# Shaping a minibinder against a 10 kDa chaperonin

The target is a 10 kDa chaperonin from Hyphomicrobiales, or possibly one domain of it.

Target sequence: MPSLAEVHQAQMRRAIEKTGEVLTLRRVVPNAPPIEKQVRGRVMGYAPDELAAGISIGERKVILPADEVEASGFPTPLRKGTDRIVVRGTHLTIVEVDDSTRRIGGELVAYEIRASGA

The site covers the target's N-terminal tip and first helix, a strand running into a loop and a short acidic helix, and a few residues further along the chain. The binder has 89 residues and faces this site with a sheet, loops and the start of a helix.

Starting binder: MIVFKKKVSFVLDGKKYEFILEIDKDTKYAFLDLVNENGEILAFFIYSVPTGEFSLTILTPDKELKKAFMKSIKKHMKIIKKFEEFINQ

Every structure here is a prediction, and every verdict on binding is computed from those models rather than measured. Each step makes one or more swaps in the current lead, the best binder so far.

## Step 1: E40N, L42V, S55A, L59K

Problem: What do loop swaps E40N and L59K do alongside strand swaps L42V and S55A?

Solution: Computed binding goes down sharply, and the variant cannot be placed reliably. Originally, E40 pairs with target R42, which L42 only grazes, and S55 hydrogen-bonds to target H8. L59 rests on target M12, R42 and I63, where lysine plausibly brings unwelcome positive charge. The starting design stays.

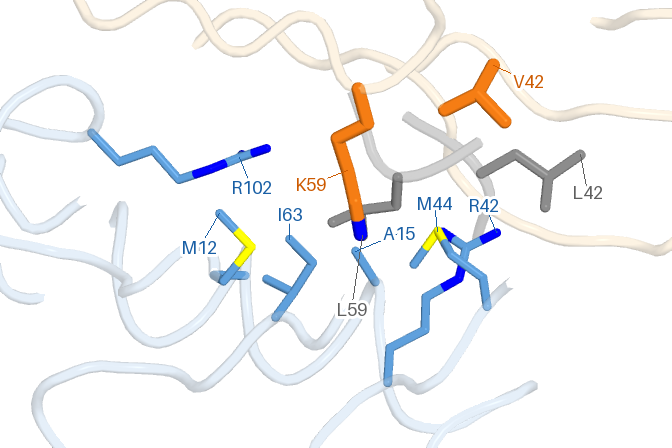
L59K and L42V near target M12, R42 and I63, with old side chains gray, new ones orange and target residues blue. Throughout, dashed lines are the polar contacts of just the one model drawn; a bond that most other predictions lack is treated as absent in the text.

## Step 2: E40Y, F44N, T57N

Problem: How does the binder fare with E40Y, F44N and T57N?

Solution: The modelled interface deteriorates badly, leaving no trustworthy pose. In the lead, F44 on strand 4 covers target H8, Q11 and M12, while T57 makes little contact. Small, polar asparagine probably covers that helix poorly, though removing E40's charge is another variable.

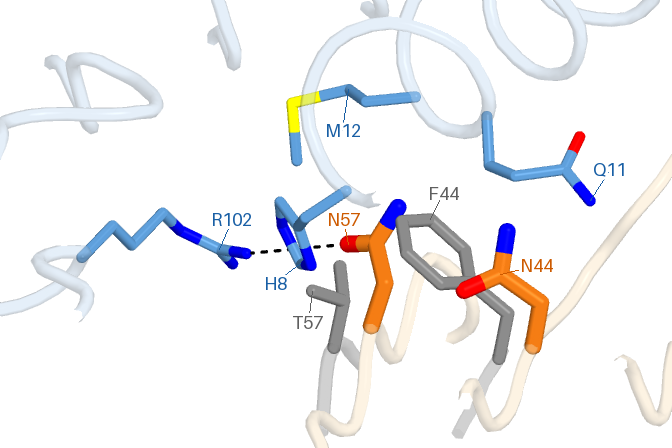
T57N and F44N beside target H8, Q11, M12 and R102.

## Step 3: E40I, I41R, I58E, P61R

Problem: What follows from redistributing charge with E40I, I41R, I58E and P61R?

Solution: Computed binding holds about level, so the lead stays. I40 gives up the salt bridge to target R42, while R61 gains one to target E50 and E58 adds a backbone hydrogen bond to target R102. However, R41 and R61 approach like charges, target R14 and K61 respectively. Gains and costs may cancel.

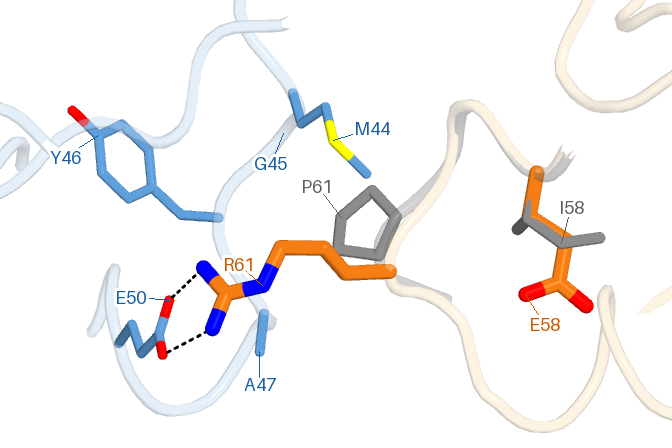
P61R and I58E with target M44, Y46, A47 and E50.

## Step 4: Y29Q, F44D, I46L

Problem: Where do the sheet swaps Y29Q, F44D and I46L take computed binding?

Solution: It goes far down, with no dependable placement. The lead's Y29 lies against target P2, L4 and V7 and hydrogen-bonds to the backbone there, while F44 and I46 cover the adjoining helix. Trading both rings for polar groups likely strips away much of this packing.

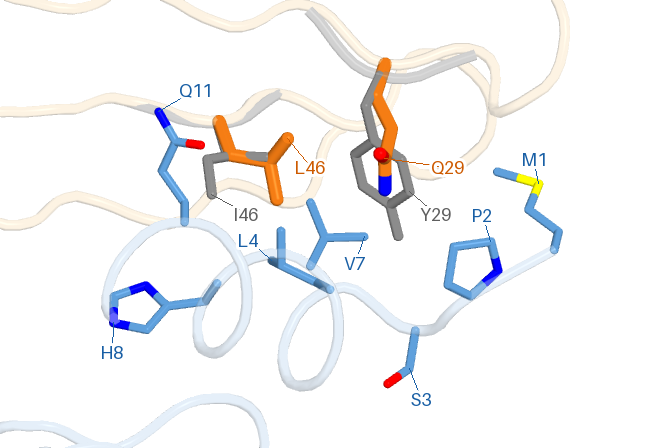
Y29Q and I46L laid onto the earlier design's pose, near target P2, L4, V7 and H8.

## Step 5: Y29E, P50V, F54A, I58L

Problem: What should we expect from Y29E, P50V, F54A and I58L?

Solution: The modelled interface deteriorates severely, and its geometry becomes uncertain. Beforehand, Y29 and loop residue P50 hold the target's tip, with P50 against target M1. F54 and I58 scarcely reach the target. Losing the tyrosine is a reasonable suspect, but is not isolated.

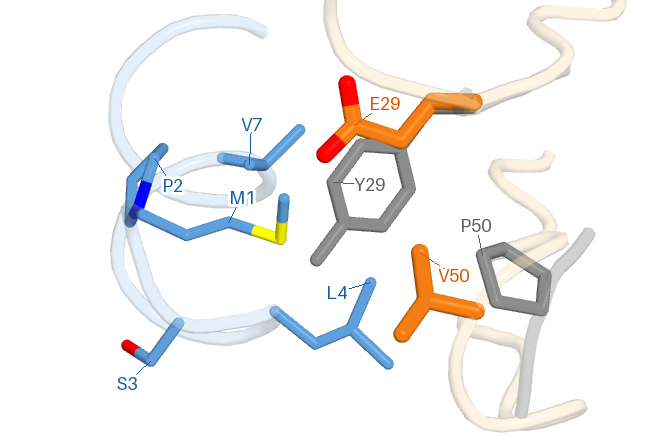
Y29E and P50V around target M1, P2 and L4.

## Step 6: Y29W, F44Y, E53K

Problem: What happens with two aromatic exchanges, Y29W and F44Y, plus E53K?

Solution: Computed binding goes down steeply, and no convincing complex emerges. E53 only brushes target L4, whereas both original rings sit against the target's N-terminal segment. Aromatic character alone may be insufficient, since tryptophan is bulkier and tyrosine adds a hydroxyl. The charge reversal could also contribute.

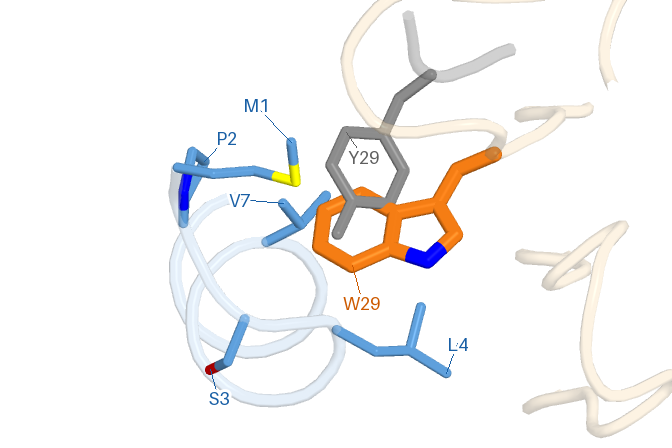
Y29W beside target P2, S3, L4 and V7.

## Step 7: Y29Q, F31S, I41L

Problem: How does the model respond to Y29Q, F31S and I41L?

Solution: Its interface deteriorates greatly, without a credible pose. In the lead, strand 3 neighbours Y29 and F31 both touch target V7, and I41 meets target A15. Two smaller polar residues probably dismantle the nonpolar patch over V7.

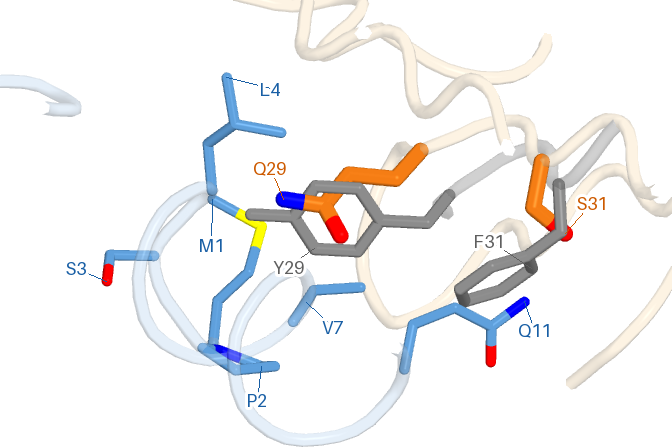
Y29Q and F31S facing target L4, V7 and Q11.

## Step 8: E40R

Problem: What does reversing a loop charge with E40R do?

Solution: Computed binding goes up, and this becomes the current lead. The salt bridge to target R42 gives way to neighbouring positive charges, yet arginine still lies against target T19 and R42 and adds a hydrogen bond to the T19 backbone. That bond, within reach of a long donor side chain, apparently outweighs the repulsion.

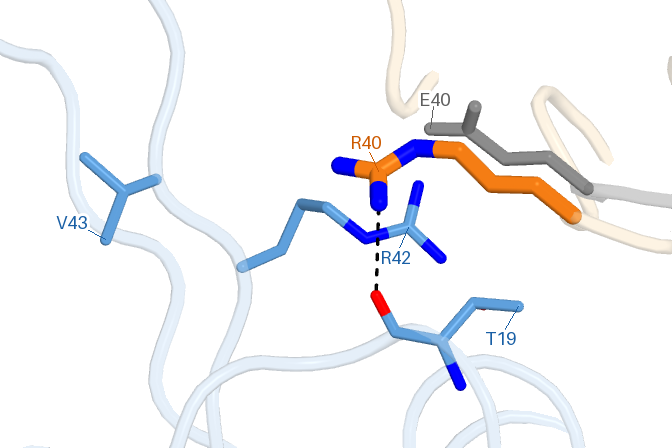
E40R with target T19, R42 and V43.

## Step 9: F31I, T57S, K63R

Problem: With R40 in place, what comes of F31I, T57S and K63R?

Solution: The modelled interface improves, and all three carry forward. Position 31 shifts from target V7 to Q11. S57 hydrogen-bonds to target R102, which threonine hardly reached. On the binder's helix, R63 keeps lysine's salt bridge to target D49, adds one to E50 and touches A47. Arginine's broad charged group may suit this acidic pair, though no swap earns sole credit.

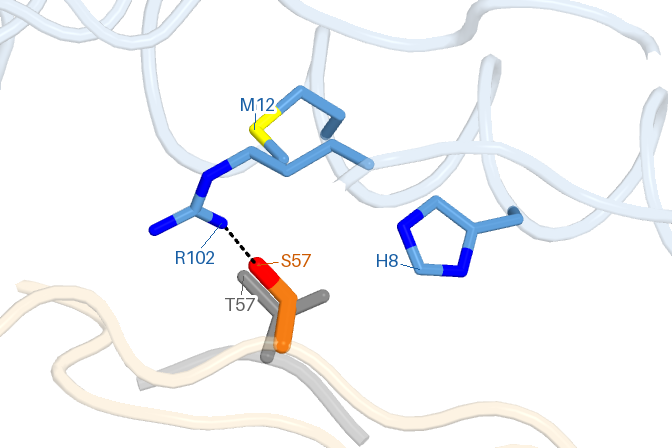
T57S among target H8, M12 and R102.

## Step 10: K28I, I41W, L42W, R63Y

Problem: How do the more hydrophobic K28I, I41W, L42W and R63Y perform?

Solution: Computed binding goes down heavily, and the binder's position is unresolved. In the lead, K28 touches target M1 and I41 makes a backbone hydrogen bond to target R42. Adjacent tryptophans might crowd that backbone contact, while tyrosine cannot replace R63's salt bridges.

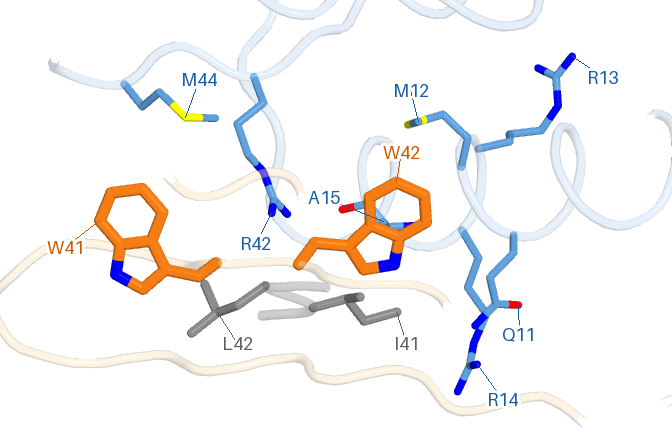
I41W and L42W laid onto the earlier design's pose, near target R14, A15 and R42.

## Step 11: I31V, S55D, T60V

Problem: What is the effect of I31V, S55D and T60V?

Solution: The modelled interface deteriorates. V31 still meets target Q11, D55 retains serine's contacts with target L4, H8 and I104, and position 60 remains marginal. Elsewhere, R40 loses its bond to target T19. That loss, or a carboxylate beside nonpolar residues, could be responsible.

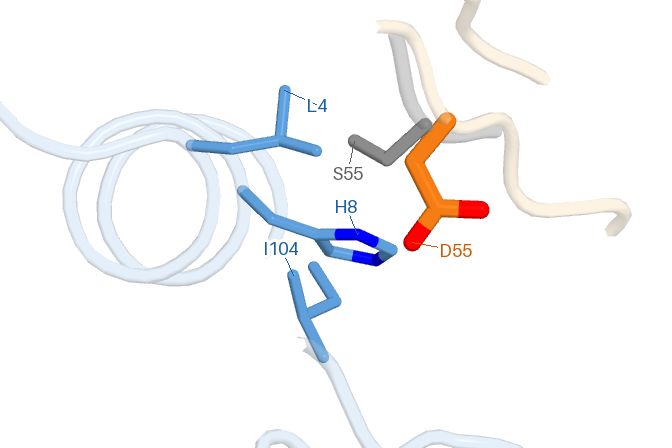
S55D beside target L4, H8 and I104.

## Step 12: L59V

Problem: How does L59V, which removes one carbon from a loop side chain, turn out?

Solution: Computed binding goes down dramatically. Valine keeps leucine's partners, target M12, R42 and I63, and adds a backbone hydrogen bond to R42, while binder R40 loses its bond to target T19. These contacts hardly explain so large a fall; perhaps leucine's reach fills the space better.

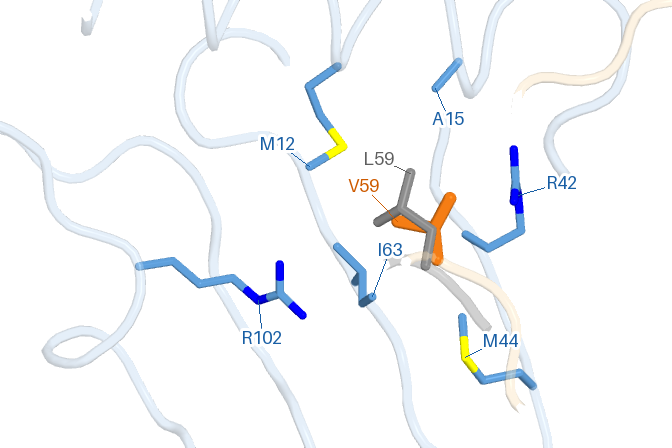
L59V among target M12, R42, M44 and I63.

## Step 13: G39N, L56V, I58V

Problem: What results from G39N in a loop, with L56V and I58V on strand 5?

Solution: Computed binding is essentially unchanged, and the lead stands. N39 loses glycine's faint contact with target K18 and T19, V56 still skims target H8, and V58 gains a backbone hydrogen bond to target R102. These side chains seem peripheral.

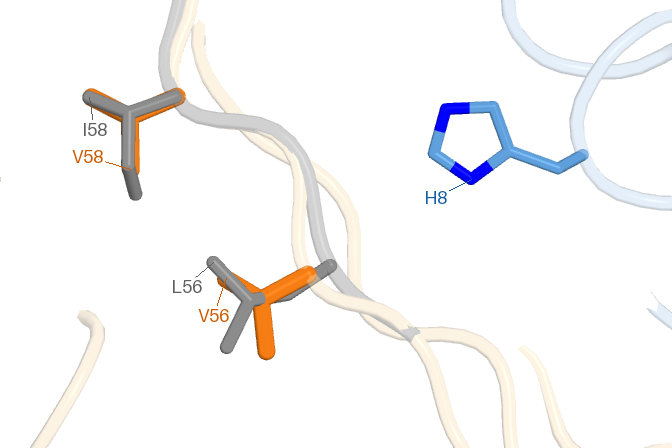
I58V and L56V with target H8.

## Step 14: T27L, I31L, T60V

Problem: Where do T27L, I31L and T60V leave the modelled interface?

Solution: It deteriorates. L27 still touches target P2, L31 meets target Q11, and V60 only grazes target M44. The losses lie elsewhere: Y29 no longer packs against target M1 and P2, and R40 drops its bond to target T19. A subtle shift in seating may be the cost.

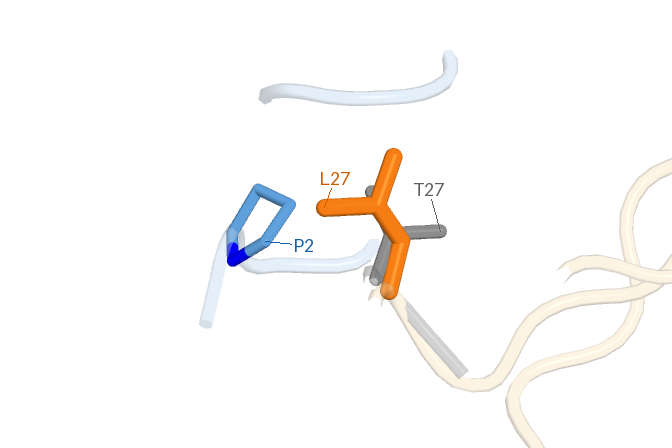
T27L next to target P2.

## Step 15: R63M

Problem: What does R63M do on the binder's helix?

Solution: Computed binding stays much the same, and R63 is retained. Methionine forfeits the salt bridges to target D49 and E50 but settles against target P48 and D49. Packing can apparently stand in for charge pairing here.

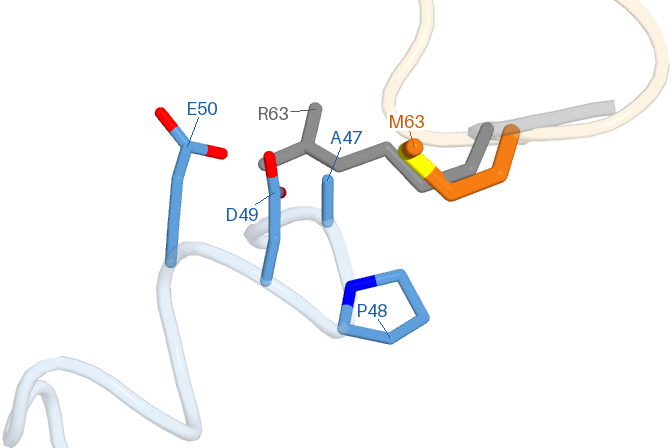
R63M near target A47, P48, D49 and E50.

## Step 16: F44L

Problem: How does F44L, an aliphatic residue for an aromatic one, compare?

Solution: Computed binding goes down. Leucine keeps target H8 and Q11 but misses M12, and a new hydrogen bond from binder S57 to target H8 does not make up the difference. Phenylalanine's broad ring seems better able to span this helix face.

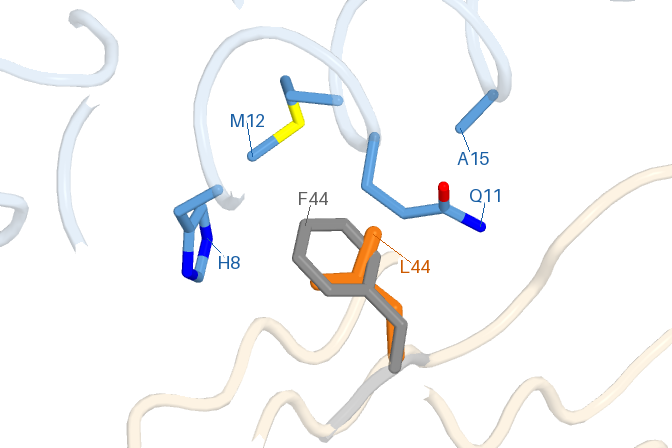
F44L against target H8, Q11, M12 and A15.

## Step 17: T27I, I46V, F54W, N88L

Problem: What do T27I, I46V, F54W and N88L produce together?

Solution: The modelled interface improves, and all four join the lead. I27 stays on target P2, and the shorter V46 keeps target L4 and V7 while releasing H8. W54 remains marginal, and position 88 has no stable target contact. Y29 gains a hydrogen bond to the backbone of target S3, suggesting a better-seated tip, though the responsible swap is unknown.

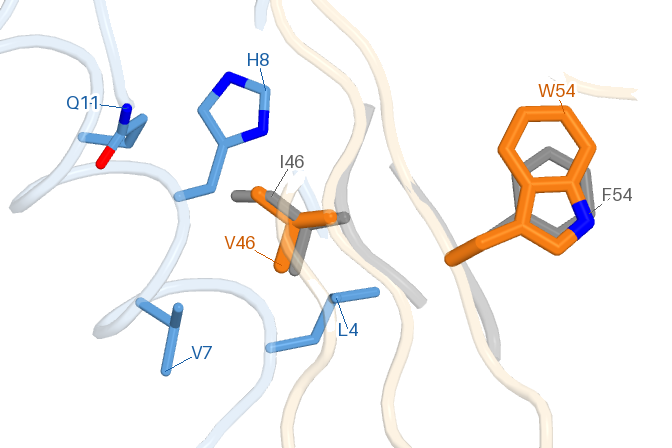
I46V and F54W near target L4, V7, H8 and Q11.

## Step 18: I58P

Problem: What happens when I58P puts proline into strand 5?

Solution: The modelled interface deteriorates. Proline gains packing against target M12, I63, R102 and A110, but loses the backbone hydrogen bond to R102 that I58 makes in the current lead. Binder P61 also lets go of target G45, Y46 and A47. Proline's rigid ring and missing amide hydrogen may disturb the strand and following loop.

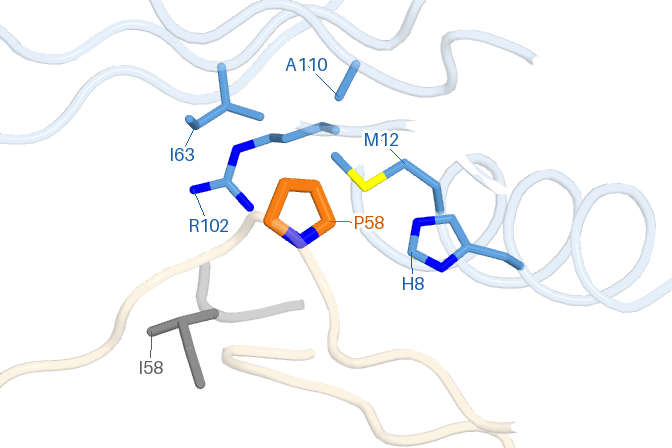
I58P with the old binder laid onto the new pose, among target M12, I63, R102 and A110.

## What this target wants

The best design comes from step 17, with computed binding far above the start. It carries T27I, F31I, E40R, I46V, F54W, T57S, K63R and N88L.

Final binder: MIVFKKKVSFVLDGKKYEFILEIDKDIKYAILDLVNENGRILAFFVYSVPTGEWSLSILTPDRELKKAFMKSIKKHMKIIKKFEEFILQ

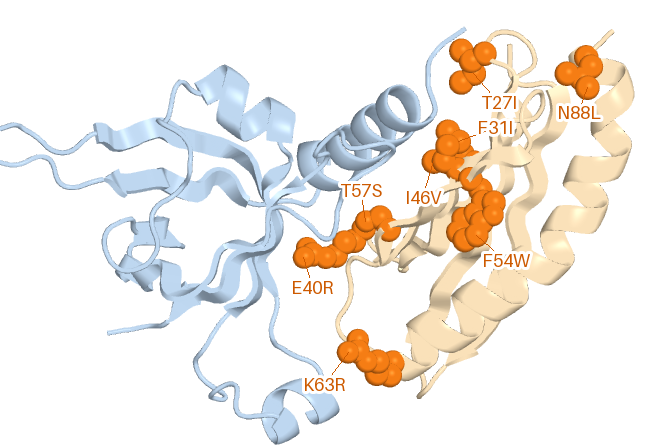
The final complex, with the target pale blue, the binder pale orange and side chains that differ from the start as orange spheres.

The predictions favor a closely fitted, largely nonpolar sheet against the target's tip and first helix. Binder Y29 combines ring packing with hydrogen bonds to the target's backbone, F44 spans the helix, and L59 sits against target M12, R42 and I63. Single swaps support phenylalanine at 44 and especially leucine at 59; the case for Y29 rests on combined swaps. Aliphatic I27, I31 and V46 complete the surface.

Around it, the models favor arginine at binder position 40, reaching the backbone of target T19. The best design also has D33, S55 and S57 hydrogen-bonding to target Q11, H8 and R102 respectively, with backbone bonds from binder positions 41, 58 and 59. Position 63 accepts arginine or methionine.

The predictions argue against smaller side chains at binder positions 44 and 59, and against proline at 58. Less certainly, since those swaps come in groups, they disfavor replacing Y29, adding polarity at 44 or charge at 55 or 59, and placing bulky rings at 41 and 42.